# Editing a nanobody against isopentenyl-diphosphate Delta-isomerase

The target is isopentenyl-diphosphate Delta-isomerase from Hyphomicrobium.

Target sequence: MLLEEVVLVDHEDNEIGFAEKLEAHRQGALHRAFSVMVWDSKGRLLLQRRQVDKYHSGGLWTNTCCGHPRPGETTLQAAARRLNEEMRVICPLTPIGTFTYRAELDAGLTEHEFVHVFRGTYDGVIAPDPVECDGYSWTSPDVIRKQVAAEPQCFSAWFKKYVEAEWPIAPPG

Starting nanobody, numbered sequentially along the chain: QVQLVETGGGLVQPGGSLRLSCTASGFTLSRSVMTWYRQAPGKQRELVAVIYVGGGETNYTDSVRGRFTISRDNTKNMVYLQMNSLKPEDTAVYYCNVGTYDSWGQGTQVTVSS

Predicted starting complex, target first:
């Protein structure tokens, strides 16, 4: 079995090494990541509910897709690959910015990520891979803010930070 | 490390103008999303304006659209918020940010009252 590695970075997103994914989360090591926000033509964000068996944050609602580039993979390549694998969506992705955060997760893990945020649009059928994702929803920003305020325990730690920051979940202009 | 210093706040009458400045270090300004937030007493911090990476696309919260303008000067490593037609509802501490949720400056107080 090949261990899954992540790209360790400094605060300027310069590559400084690699680590096994779970170990990076145990140590809270800063590593490169991506988050994808897919919008429909009605200004709704595609949310996923993570499969309960995911190694952390299982059963929680979050943005369309997130993950880590492999060594040698660009963040755009990784974002497009995982969006297709998890949500079975193919659409053009546009980088809109970066977001660095640190969050304590369940199971004693720490997320410390330099996140490349991508925006896409898609109006097609949603049929996610059930191994990765057990639910989805097209939800407007106003409804998202209300749901997170009412039941914050139902949302991933990073998604709540995106809601607080607001710009990562702003619909395309 | 990222360091943020906001200046330019003050007391102004309704209808007046202020220009806020942000000096930011520890990152490359032209490659960063730059934001202004504000926090009024007893309220949550809210986004006011953003400049996205790349071509300098901007966006604003509805209550300030048309009155506030965010801009940046990469040669001076500065971000600005020009605030025109100020209203009492704009009274808040204003913070700049570079897309790092974990670091905040002290902010600058803007007070709009007659």
């Amino acid at each position: 079995m090949l261990l899954e590695e992540v790209v360790l970075v400094d605060h300027e997103d310069n590559e400084i090494g690699f680590a096994e994914k779970l170990e990076a989360h145990r140590q809270g090591a800063l590593h490169r990541a991506f988050s994808v926000m897919v919008w429909d033509s009605k200004g709704r964000l595609l949310l996923q509910r993570r499969q309960v068996d995911k190694y952390h944050s299982g059963g929680l609602w979050t943005n369309t897709c997130c993950g880590h580039p492999r060594p040698g993979e660009t963040t755009l390549q990784a974002a497009a690959r995982r969006l297709n694998e998890e949500m079975r969506v193919i659409c053009p992705l546009t980088p809109i910015g970066t977001f660095t955060y640190r969050a304590e997760l369940d199971a004693g893990l720490t997320e410390h990520e330099f996140v490349h945020v991508f925006r896409g649009t898609y109006d097609g059928v949603i049929a996610p891979d059930p191994v990765e994702c057990d639910g989805y929803s097209w939800t407007s920003p106003d409804v998202i803010r209300k749901q997170v305020a009412a039941e914050p325990q139902c949302f991933s730690a990073w998604f709540k930070k995106y809601v607080e920051a607001e710009w990562p979940i702003a619909p395309p202009g | 490390q990222v360091q943020l210093v906001e200046t330019g706040g003050g007391l102004v009458q309704p209808g007046g103008s202020l220009r806020l400045s942000c000096t930011a270090s520890g990152f490359t300004l032209s490659r960063s999303v730059m934001t202004w937030y504000r926090q009024a007493p007893g309220k949550q911090r809210e986004l006011v304006a953003v400049i996205y990476v790349g071509g300098g696309e901007t966006n604003y919260t509805d209550s300030v659209r048309g009155r506030f303008t965010i801009s940046r000067d990469n040669t001076k490593n500065m971000v600005y918020l020009q605030m025109n037609s100020l209203k009492p509802e704009d009274t808040a501490v204003y913070y700049c940010n570079v897309g790092t949720y974990d670091s905040w400056g002290q902010g600058t107080q803007v007070t709009v009252s007659s």

All structures and outcomes here are computed predictions, and none has been checked by experiment.

## Variant 1: G99Y

The edit G99Y, in the binder's CDR3, makes predicted affinity fall sharply. In the starting design, the backbone of Gly99 forms a hydrogen bond with the backbone of the target's Thr100. With tyrosine there, the model finds no reliable binding pose.

Glycine has no side chain, so it can bring a loop very close to another chain and adopt backbone angles that other residues resist. A large ring plausibly interferes with that close approach. The starting design remains the running best.

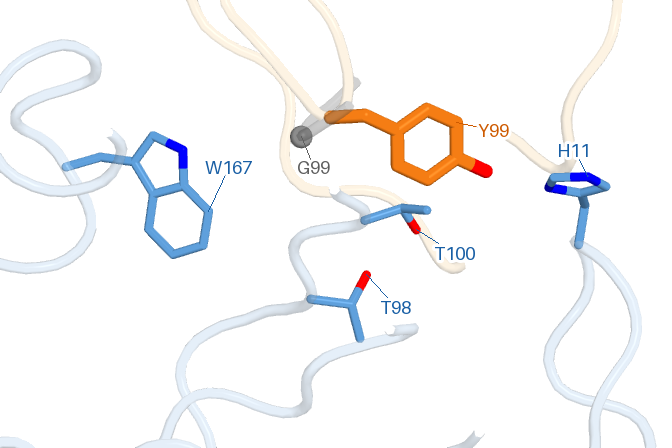
G99Y is shown with the old residue in gray, the new side chain in orange and the target's His11, Thr98, Thr100 and Trp167 in blue. The close-ups each come from a single predicted structure, whose polar contacts are dashed; the description keeps to bonds found in a majority of the models.

## Variant 2: Y52D, Y101N and D102G

Combining Y52D in CDR2 with Y101N and D102G in CDR3 gives a variant that scores far below the running best. The binder's Tyr52 originally rests against the target's Ile96, while its Tyr101 lies against the target's Phe99 and Glu164 and hydrogen-bonds to that glutamate. Binder Asp102 only grazes target residues 100 to 102.

The variant has no dependable pose. Exchanging aromatic rings for short polar groups probably removes useful packing surface, although the loss cannot be assigned to any single edit. None is kept.

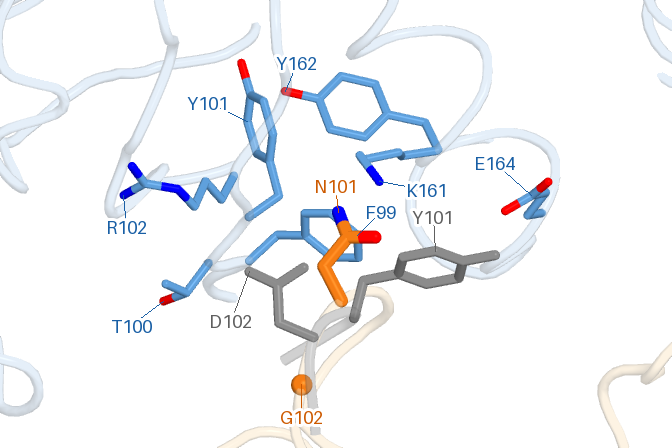
Y101N and D102G are shown with the variant laid onto the earlier design's pose, near the target's Phe99, Thr100, Tyr101, Arg102 and Glu164.

## Variant 3: T100D

With T100D in CDR3, predicted affinity rises. Binder residue 100 makes only marginal contact with the target's Thr100, whether it is threonine or aspartate, so its own contacts do not explain the gain.

The differences appear elsewhere. In CDR1, the backbone of Thr28 gains a hydrogen bond to the target's Glu12, and Arg31 gains one to that glutamate's backbone. The binder's Tyr52 now also reaches the target's Trp167, while its Tyr101 stops packing against the target's Glu164. Aspartate may act indirectly, by changing how the loop sits. T100D is carried forward in the new running best.

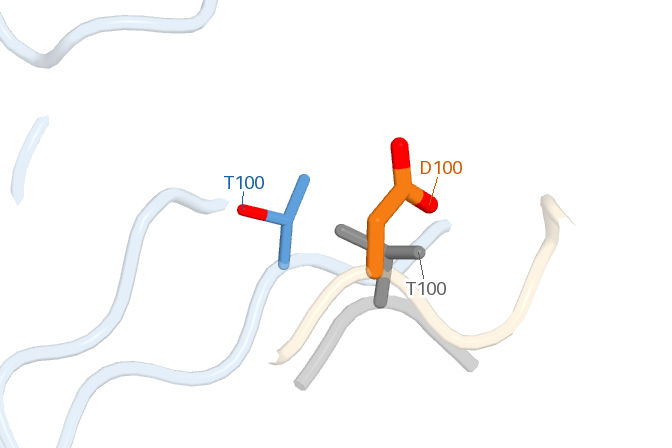
T100D is shown beside the target's Thr100.

## Variant 4: F27M and Y52D

The pair F27M and Y52D is strongly disfavored by the calculation. Phe27, in the binder's CDR1, only brushes the target's His11 and Glu12, whereas Tyr52 now sits against the target's Ile96 and Trp167. After the edits, no convincing pose emerges.

Aspartate is a poor chemical match for those hydrophobic neighbors, because its charge is costly to remove from water. That makes Y52D a reasonable suspect, but F27M could also matter by altering the shape of CDR1. Both edits are dropped.

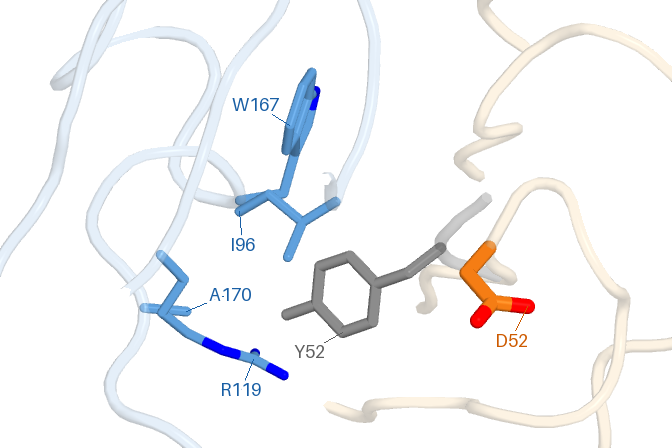
Y52D is shown with the variant laid onto the earlier design's pose, near the target's Ile96, Arg119, Trp167 and Ala170.

## Variant 5: E57D and D102S

A binder carrying E57D in CDR2 and D102S in CDR3 is predicted to bind better than the running best. Its Glu57 had formed a salt bridge with the target's Arg119, and the shorter aspartate makes no lasting contact. At binder position 102, a light touch on the target's Tyr101 and Arg102 becomes a light touch on the target's Thr100. The hydrogen bond from binder Arg31 to target Glu12 also disappears.

These contacts offer no clear reason for the improvement, and this comparison cannot separate the edits. Both enter the running best.

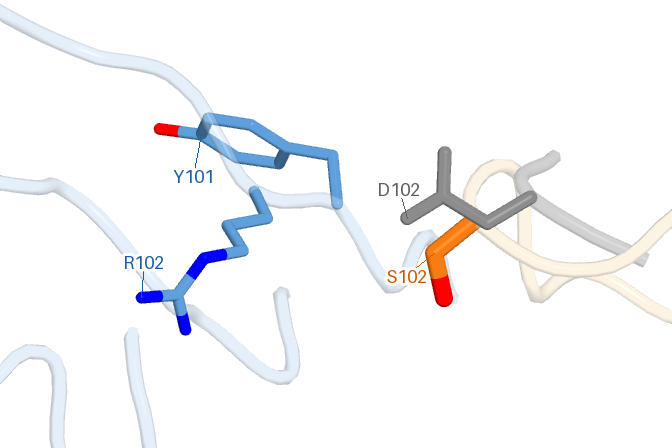
D102S is shown near the target's Tyr101 and Arg102.

## Variant 6: V33W and Y52S

V33W in CDR1, together with Y52S in CDR2, is expected to give a much weaker binder. Val33 had fitted against the target's Gly97 and Trp167, and Tyr52 against the target's Ile96 and Trp167. The model cannot place the edited binder with confidence.

One edit adds considerable bulk and the other removes it. Tryptophan may crowd a space suited to valine, serine may leave hydrophobic surface uncovered, or both may happen. The running best is unchanged.

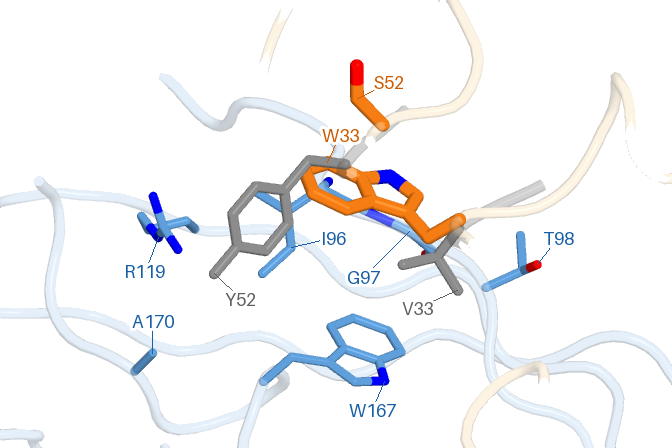
V33W and Y52S are shown with the variant laid onto the earlier design's pose, near the target's Ile96, Gly97, Thr98 and Trp167.

## Variant 7: G56N and D57E

The CDR2 edits G56N and D57E leave predicted affinity essentially level. Binder position 56 has no persistent target contact as either glycine or asparagine. Glutamate at binder position 57, one carbon longer than aspartate, restores the salt bridge to the target's Arg119.

An exposed salt bridge often contributes little, since both charges are already well accommodated by water. That may apply here, though an offsetting effect from Asn56 is also possible. The running best keeps Gly56 and Asp57.

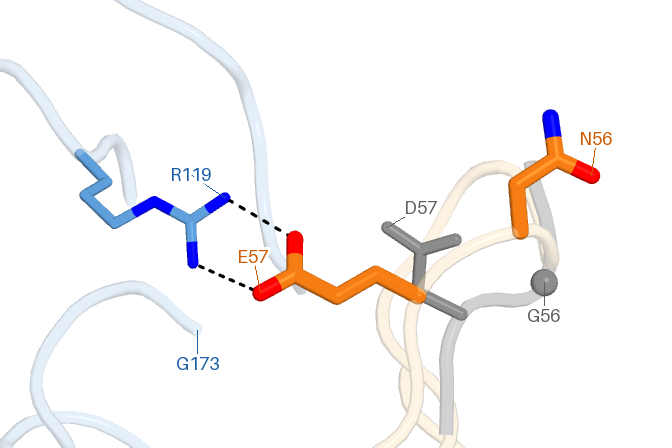
D57E and G56N are shown with the target's Arg119 and Gly173.

## Variant 8: S102D

The single reversion S102D scores far below the running best. The binder's Ser102 has only slight contact with the target's Thr100, yet restoring aspartate leaves the complex without a reliable pose.

This supports serine as the helpful edit in variant 5, although the contacts do not show why. Aspartate is not always incompatible: variant 3 holds a pose with Asp102, and differs from this one only in having Glu57. The effect of a residue evidently depends on the rest of the binder. Ser102 stays.

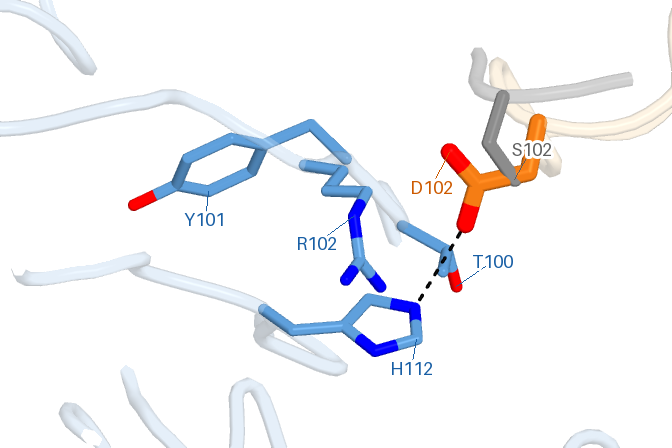
S102D is shown near the target's Thr100, Tyr101, Arg102 and His112.

## Variant 9: G56N, D57E and Y101V

Predicted affinity rises when G56N, D57E and Y101V are made together. As in variant 7, the binder's Asn56 has no lasting contact and its Glu57 pairs with the target's Arg119. The outgoing Tyr101 had packed against the target's Phe99 and Ala165, with a backbone hydrogen bond to target Thr100 and a hydrogen bond to target Trp167. Valine gives these up for packing against Glu164 and Ala165 on a target helix.

The CDR2 edits made little difference by themselves, so the comparison with variant 7 credits Y101V in this background. A compact hydrophobic side chain may fit the helix better than a long aromatic one, even at the price of hydrogen bonds. All three edits are carried forward.

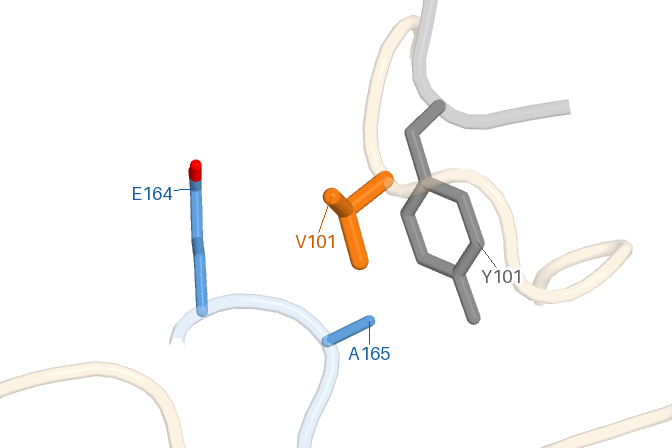
Y101V is shown with the old binder laid onto the new pose, beside the target's Glu164 and Ala165.

## Variant 10: E57Y, G99V and V101Y

The calculation heavily disfavors the combination of E57Y, G99V and V101Y. In the running best, Glu57 pairs with the target's Arg119, the backbone of Gly99 hydrogen-bonds to the target's Trp167, and Val101 rests on the target's Glu164 and Ala165. The variant yields no trustworthy pose.

The edits remove a complementary charge, add a branched side chain where there was none, and undo the valine favored in variant 9. Crowding at binder position 99 would agree with variant 1, but it is not isolated here. None of the edits is retained.

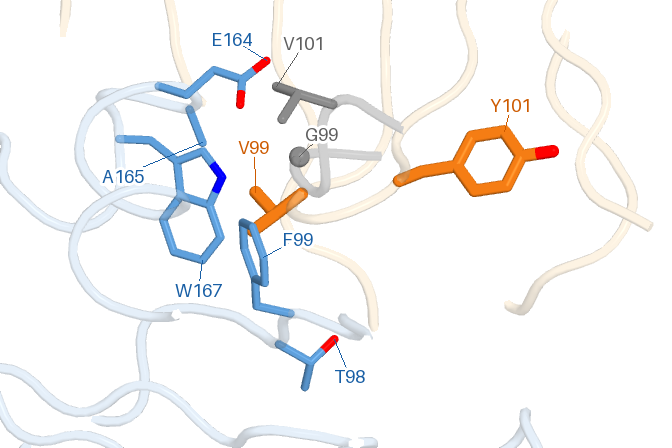
G99V and V101Y are shown with the variant laid onto the earlier design's pose, near the target's Thr98, Phe99, Glu164, Ala165 and Trp167.

## Variant 11: V50I and D100G

With V50I in CDR2 and D100G in CDR3, the nanobody is predicted to bind much worse. Its Ile50 packs against the target's Trp167, just as valine did. Its Asp100 had skimmed the target's Phe99 and Thr100, and glycine instead skims the target's Phe99 and Trp167. Binder Val101 also loses its packing against target Glu164.

These are modest changes for so large a drop. A second glycine beside Gly99 could loosen CDR3, or the larger isoleucine could shift the fit around the tryptophan. The running best keeps Val50 and Asp100.

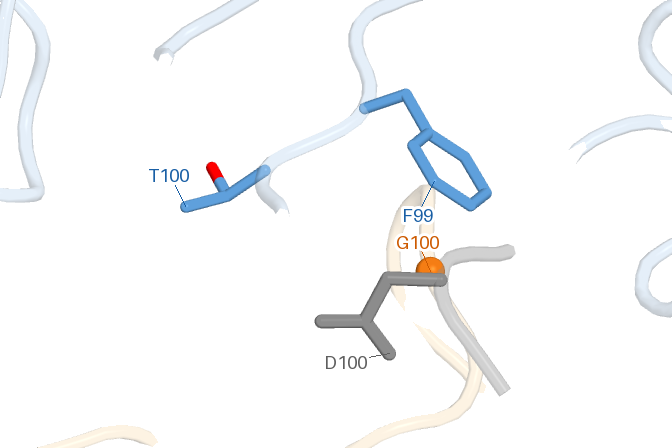
D100G is shown near the target's Phe99 and Thr100.

## Variant 12: Y52K

Y52K alone causes a steep fall in predicted affinity. The binder's Tyr52 packs against the target's Ile96, and with lysine in its place no credible pose is found.

This isolates a position that earlier variants changed only alongside others. Lysine is flexible and charged, and probably cannot reproduce the broad contact of a ring against isoleucine. Loss of that packing would also fit the variants containing aspartate or serine here. Tyr52 is retained.

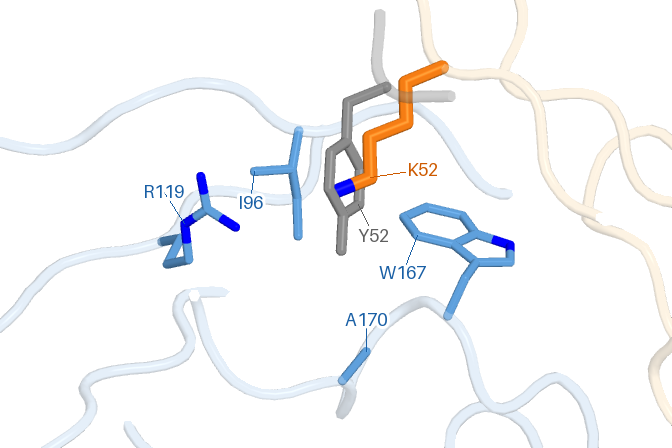
Y52K is shown near the target's Ile96, Arg119, Trp167 and Ala170.

## Variant 13: V50I, E57D and D100K

The variant with V50I, E57D and D100K is expected to be a far weaker binder. Beforehand, Val50 contacts the target's Trp167, Glu57 forms its salt bridge with the target's Arg119, and Asp100 lightly touches the target's Phe99 and Thr100. Afterward, the pose is too uncertain to interpret.

Asp57 was tolerated in variant 5, which directs suspicion toward the larger residue at binder position 50 or the charge reversal at 100. Both positions also changed in variant 11, so their effects remain entangled. The running best stands.

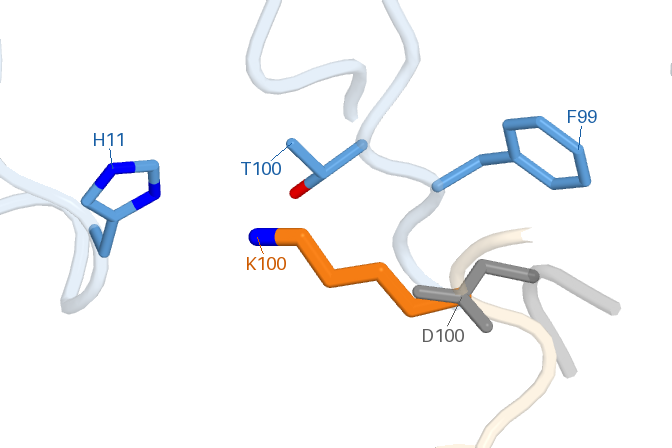
D100K is shown with the variant laid onto the earlier design's pose, near the target's His11, Phe99 and Thr100.

## Variant 14: E57Q, D100T and V101P

Making E57Q, D100T and V101P together puts the binder well below the running best in the calculation, by a large margin. The model does not settle on a pose.

Glutamine lacks the charge that Glu57 offers the target's Arg119. Threonine replaces an aspartate at the fringe of the target's Phe99 and Thr100. Proline restricts the backbone where Val101 meets the target's Glu164 and Ala165, and so could distort CDR3. Any of these might contribute, and all are discarded.

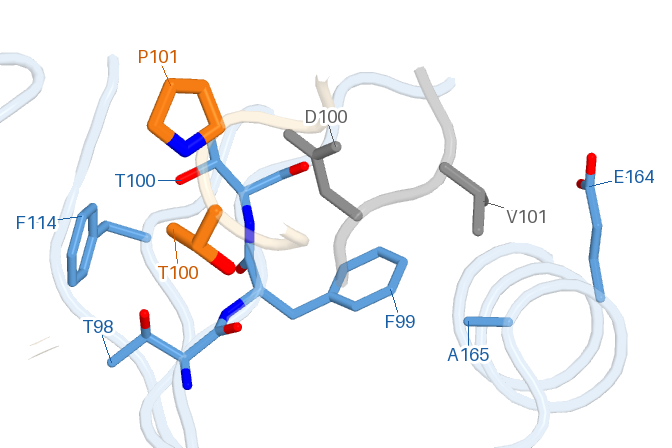
D100T and V101P are shown with the variant laid onto the earlier design's pose, near the target's Phe99, Thr100, Glu164 and Ala165.

## Variant 15: R31N and E57R

Predicted affinity drops markedly with R31N and E57R. In CDR1, Arg31 had only a glancing contact with the target's Thr98, and asparagine has no stable contact. In CDR2, Arg57 places a positive charge close to the target's Arg119, where glutamate had formed a salt bridge.

Repulsion is a plausible explanation, although R31N may share the blame. Variants 5 and 7 suggest that this salt bridge can be dispensable, but replacing it with a like charge could cost much more than simply losing it. Neither edit is kept.

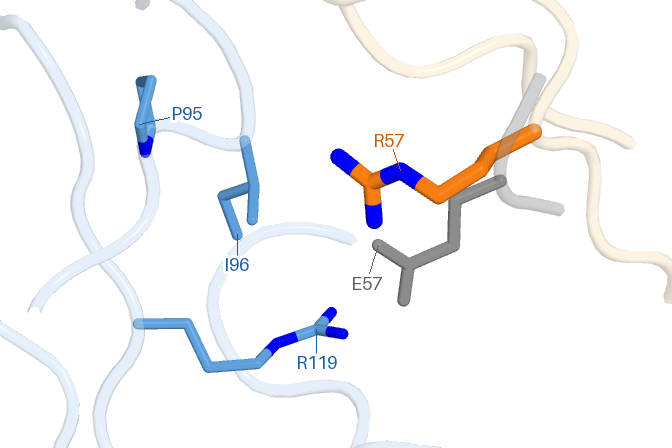
E57R is shown near the target's Pro95, Ile96 and Arg119.

## Variant 16: D100T

Reverting with D100T gives a design predicted to bind far worse. Both aspartate and threonine make only faint contact with the target's Phe99 and Thr100, so the contacts do not account for the difference.

The outcome agrees with variant 3, however: aspartate is preferred over threonine in two different backgrounds. An influence on loop shape or longer-range electrostatics is possible. A residue can matter greatly in the predictions while hardly meeting the target, and Asp100 remains in the running best.

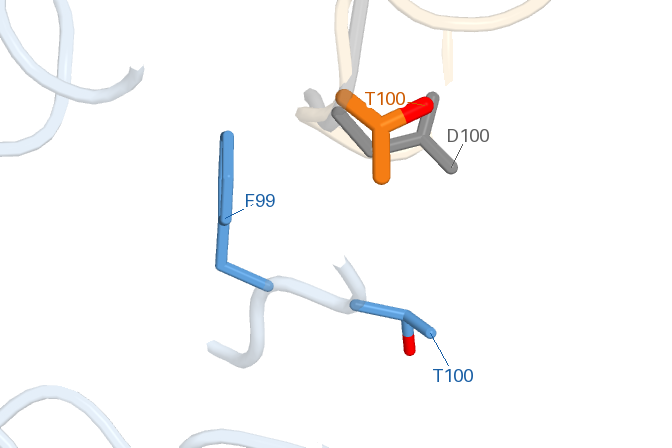
D100T is shown beside the target's Phe99 and Thr100.

## Variant 17: Y52W, V53T and V101Y

The set Y52W, V53T and V101Y is strongly disfavored by the calculation. Binder Trp52 packs against the target's Trp167, abandoning tyrosine's contact with target Ile96. Binder Val53 had packed against the target's Pro95, Ile96 and Gly97 and shared a backbone hydrogen bond with Ile96, whereas threonine only grazes Ile96 and Gly97. Binder Tyr101 regains the contacts it had before variant 9, losing valine's packing against target Glu164.

Elsewhere, the binder's Phe27 gains packing against target His11, and its Thr28 gains hydrogen bonding to target Glu12. Meanwhile, binder Thr35, Leu47 and Val50 all lose their packing against target Trp167. The new peripheral contacts apparently cannot compensate for disrupting this hydrophobic center, though no single edit can be blamed. The running best is unchanged.

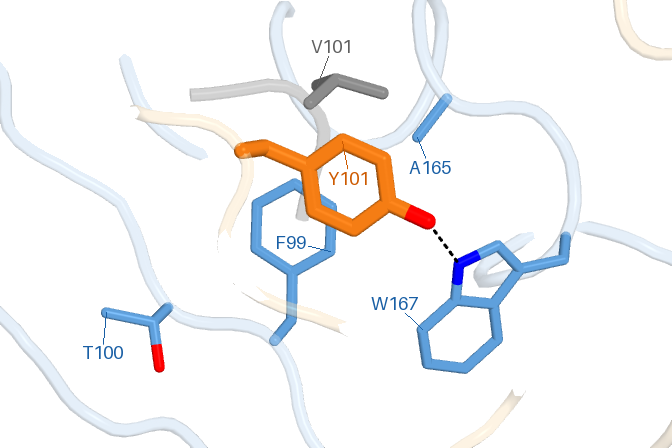
V101Y is shown with the old binder laid onto the new pose, near the target's Phe99, Thr100, Ala165 and Trp167.

## Variant 18: V53N

V53N lowers predicted affinity, though less severely than the preceding variant. The binder's Asn53 keeps the backbone hydrogen bond with the target's Ile96 and still packs against the target's Gly97. It loses valine's packing against the target's Pro95 and Ile96.

Because the backbone bond survives, the cost most likely comes from the side chain. A polar amide suits these nonpolar strand residues less well than valine does. Val53 stays.

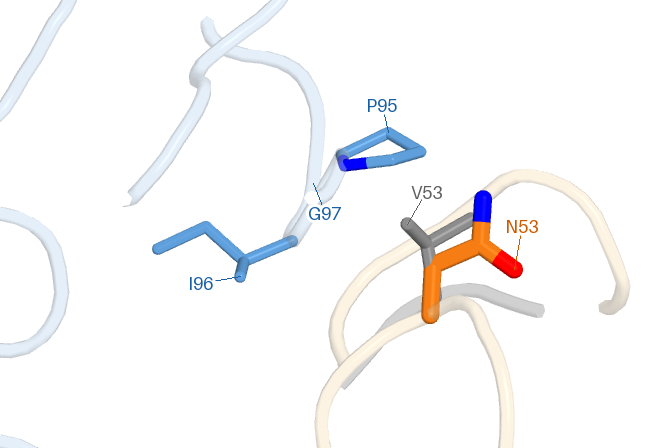
V53N is shown against the target's Pro95, Ile96 and Gly97.

## What the predictions favor against this target

The overall best design is variant 9, which differs from the start by G56N, T100D, Y101V and D102S. It is predicted to bind far better than the starting nanobody, and its modelled interface carries moderate confidence.

Final sequence: QVQLVETGGGLVQPGGSLRLSCTASGFTLSRSVMTWYRQAPGKQRELVAVIYVGGNETNYTDSVRGRFTISRDNTKNMVYLQMNSLKPEDTAVYYCNVGDVSSWGQGTQVTVSS

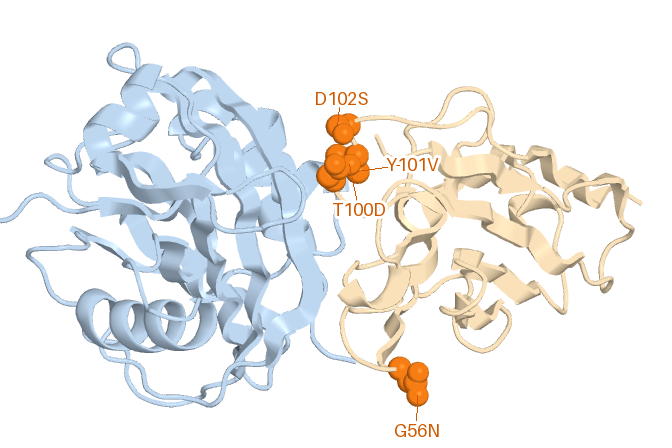
The whole final complex is shown with the target in pale blue, the binder in pale orange and the side chains that differ from the start as orange spheres.

The modelled interface centers on the target's Trp167 and the strand running from Pro95 to Thr100. The binder's Val33, Thr35, Leu47 and Val50 pack around the tryptophan, while its Tyr52 and Val53 cover the strand near Ile96. The predictions favor keeping this largely hydrophobic surface, with tyrosine at 52 and a small nonpolar side chain at 53. In the binder's framework, Tyr37 hydrogen-bonds to the backbone of target Ala165 and the backbone of Leu47 bonds to target Glu166. Binder Asn59 bonds to the backbone of target Pro171. Positions 35, 37, 47 and 59 are never edited, so their preferences are untested.

In CDR3, the predictions favor glycine at 99 for a close backbone approach, and compact valine at 101 against the target's Glu164 and Ala165. They also favor aspartate at 100 and serine at 102, for reasons the contacts leave unexplained. Binder position 57 accepts an acidic residue facing the target's Arg119, although the salt bridge shows no clear benefit of its own, and neither does Asn56.

The clearest things to avoid, according to the calculations, are a bulky side chain at binder position 99, lysine at 52, asparagine at 53, and a return to threonine at 100 or aspartate at 102. Combined edits also caution, less conclusively, against enlarging binder residues 33 and 50, placing a positive charge opposite the target's Arg119, or giving up the packing around the target's Trp167 for contacts at the edge.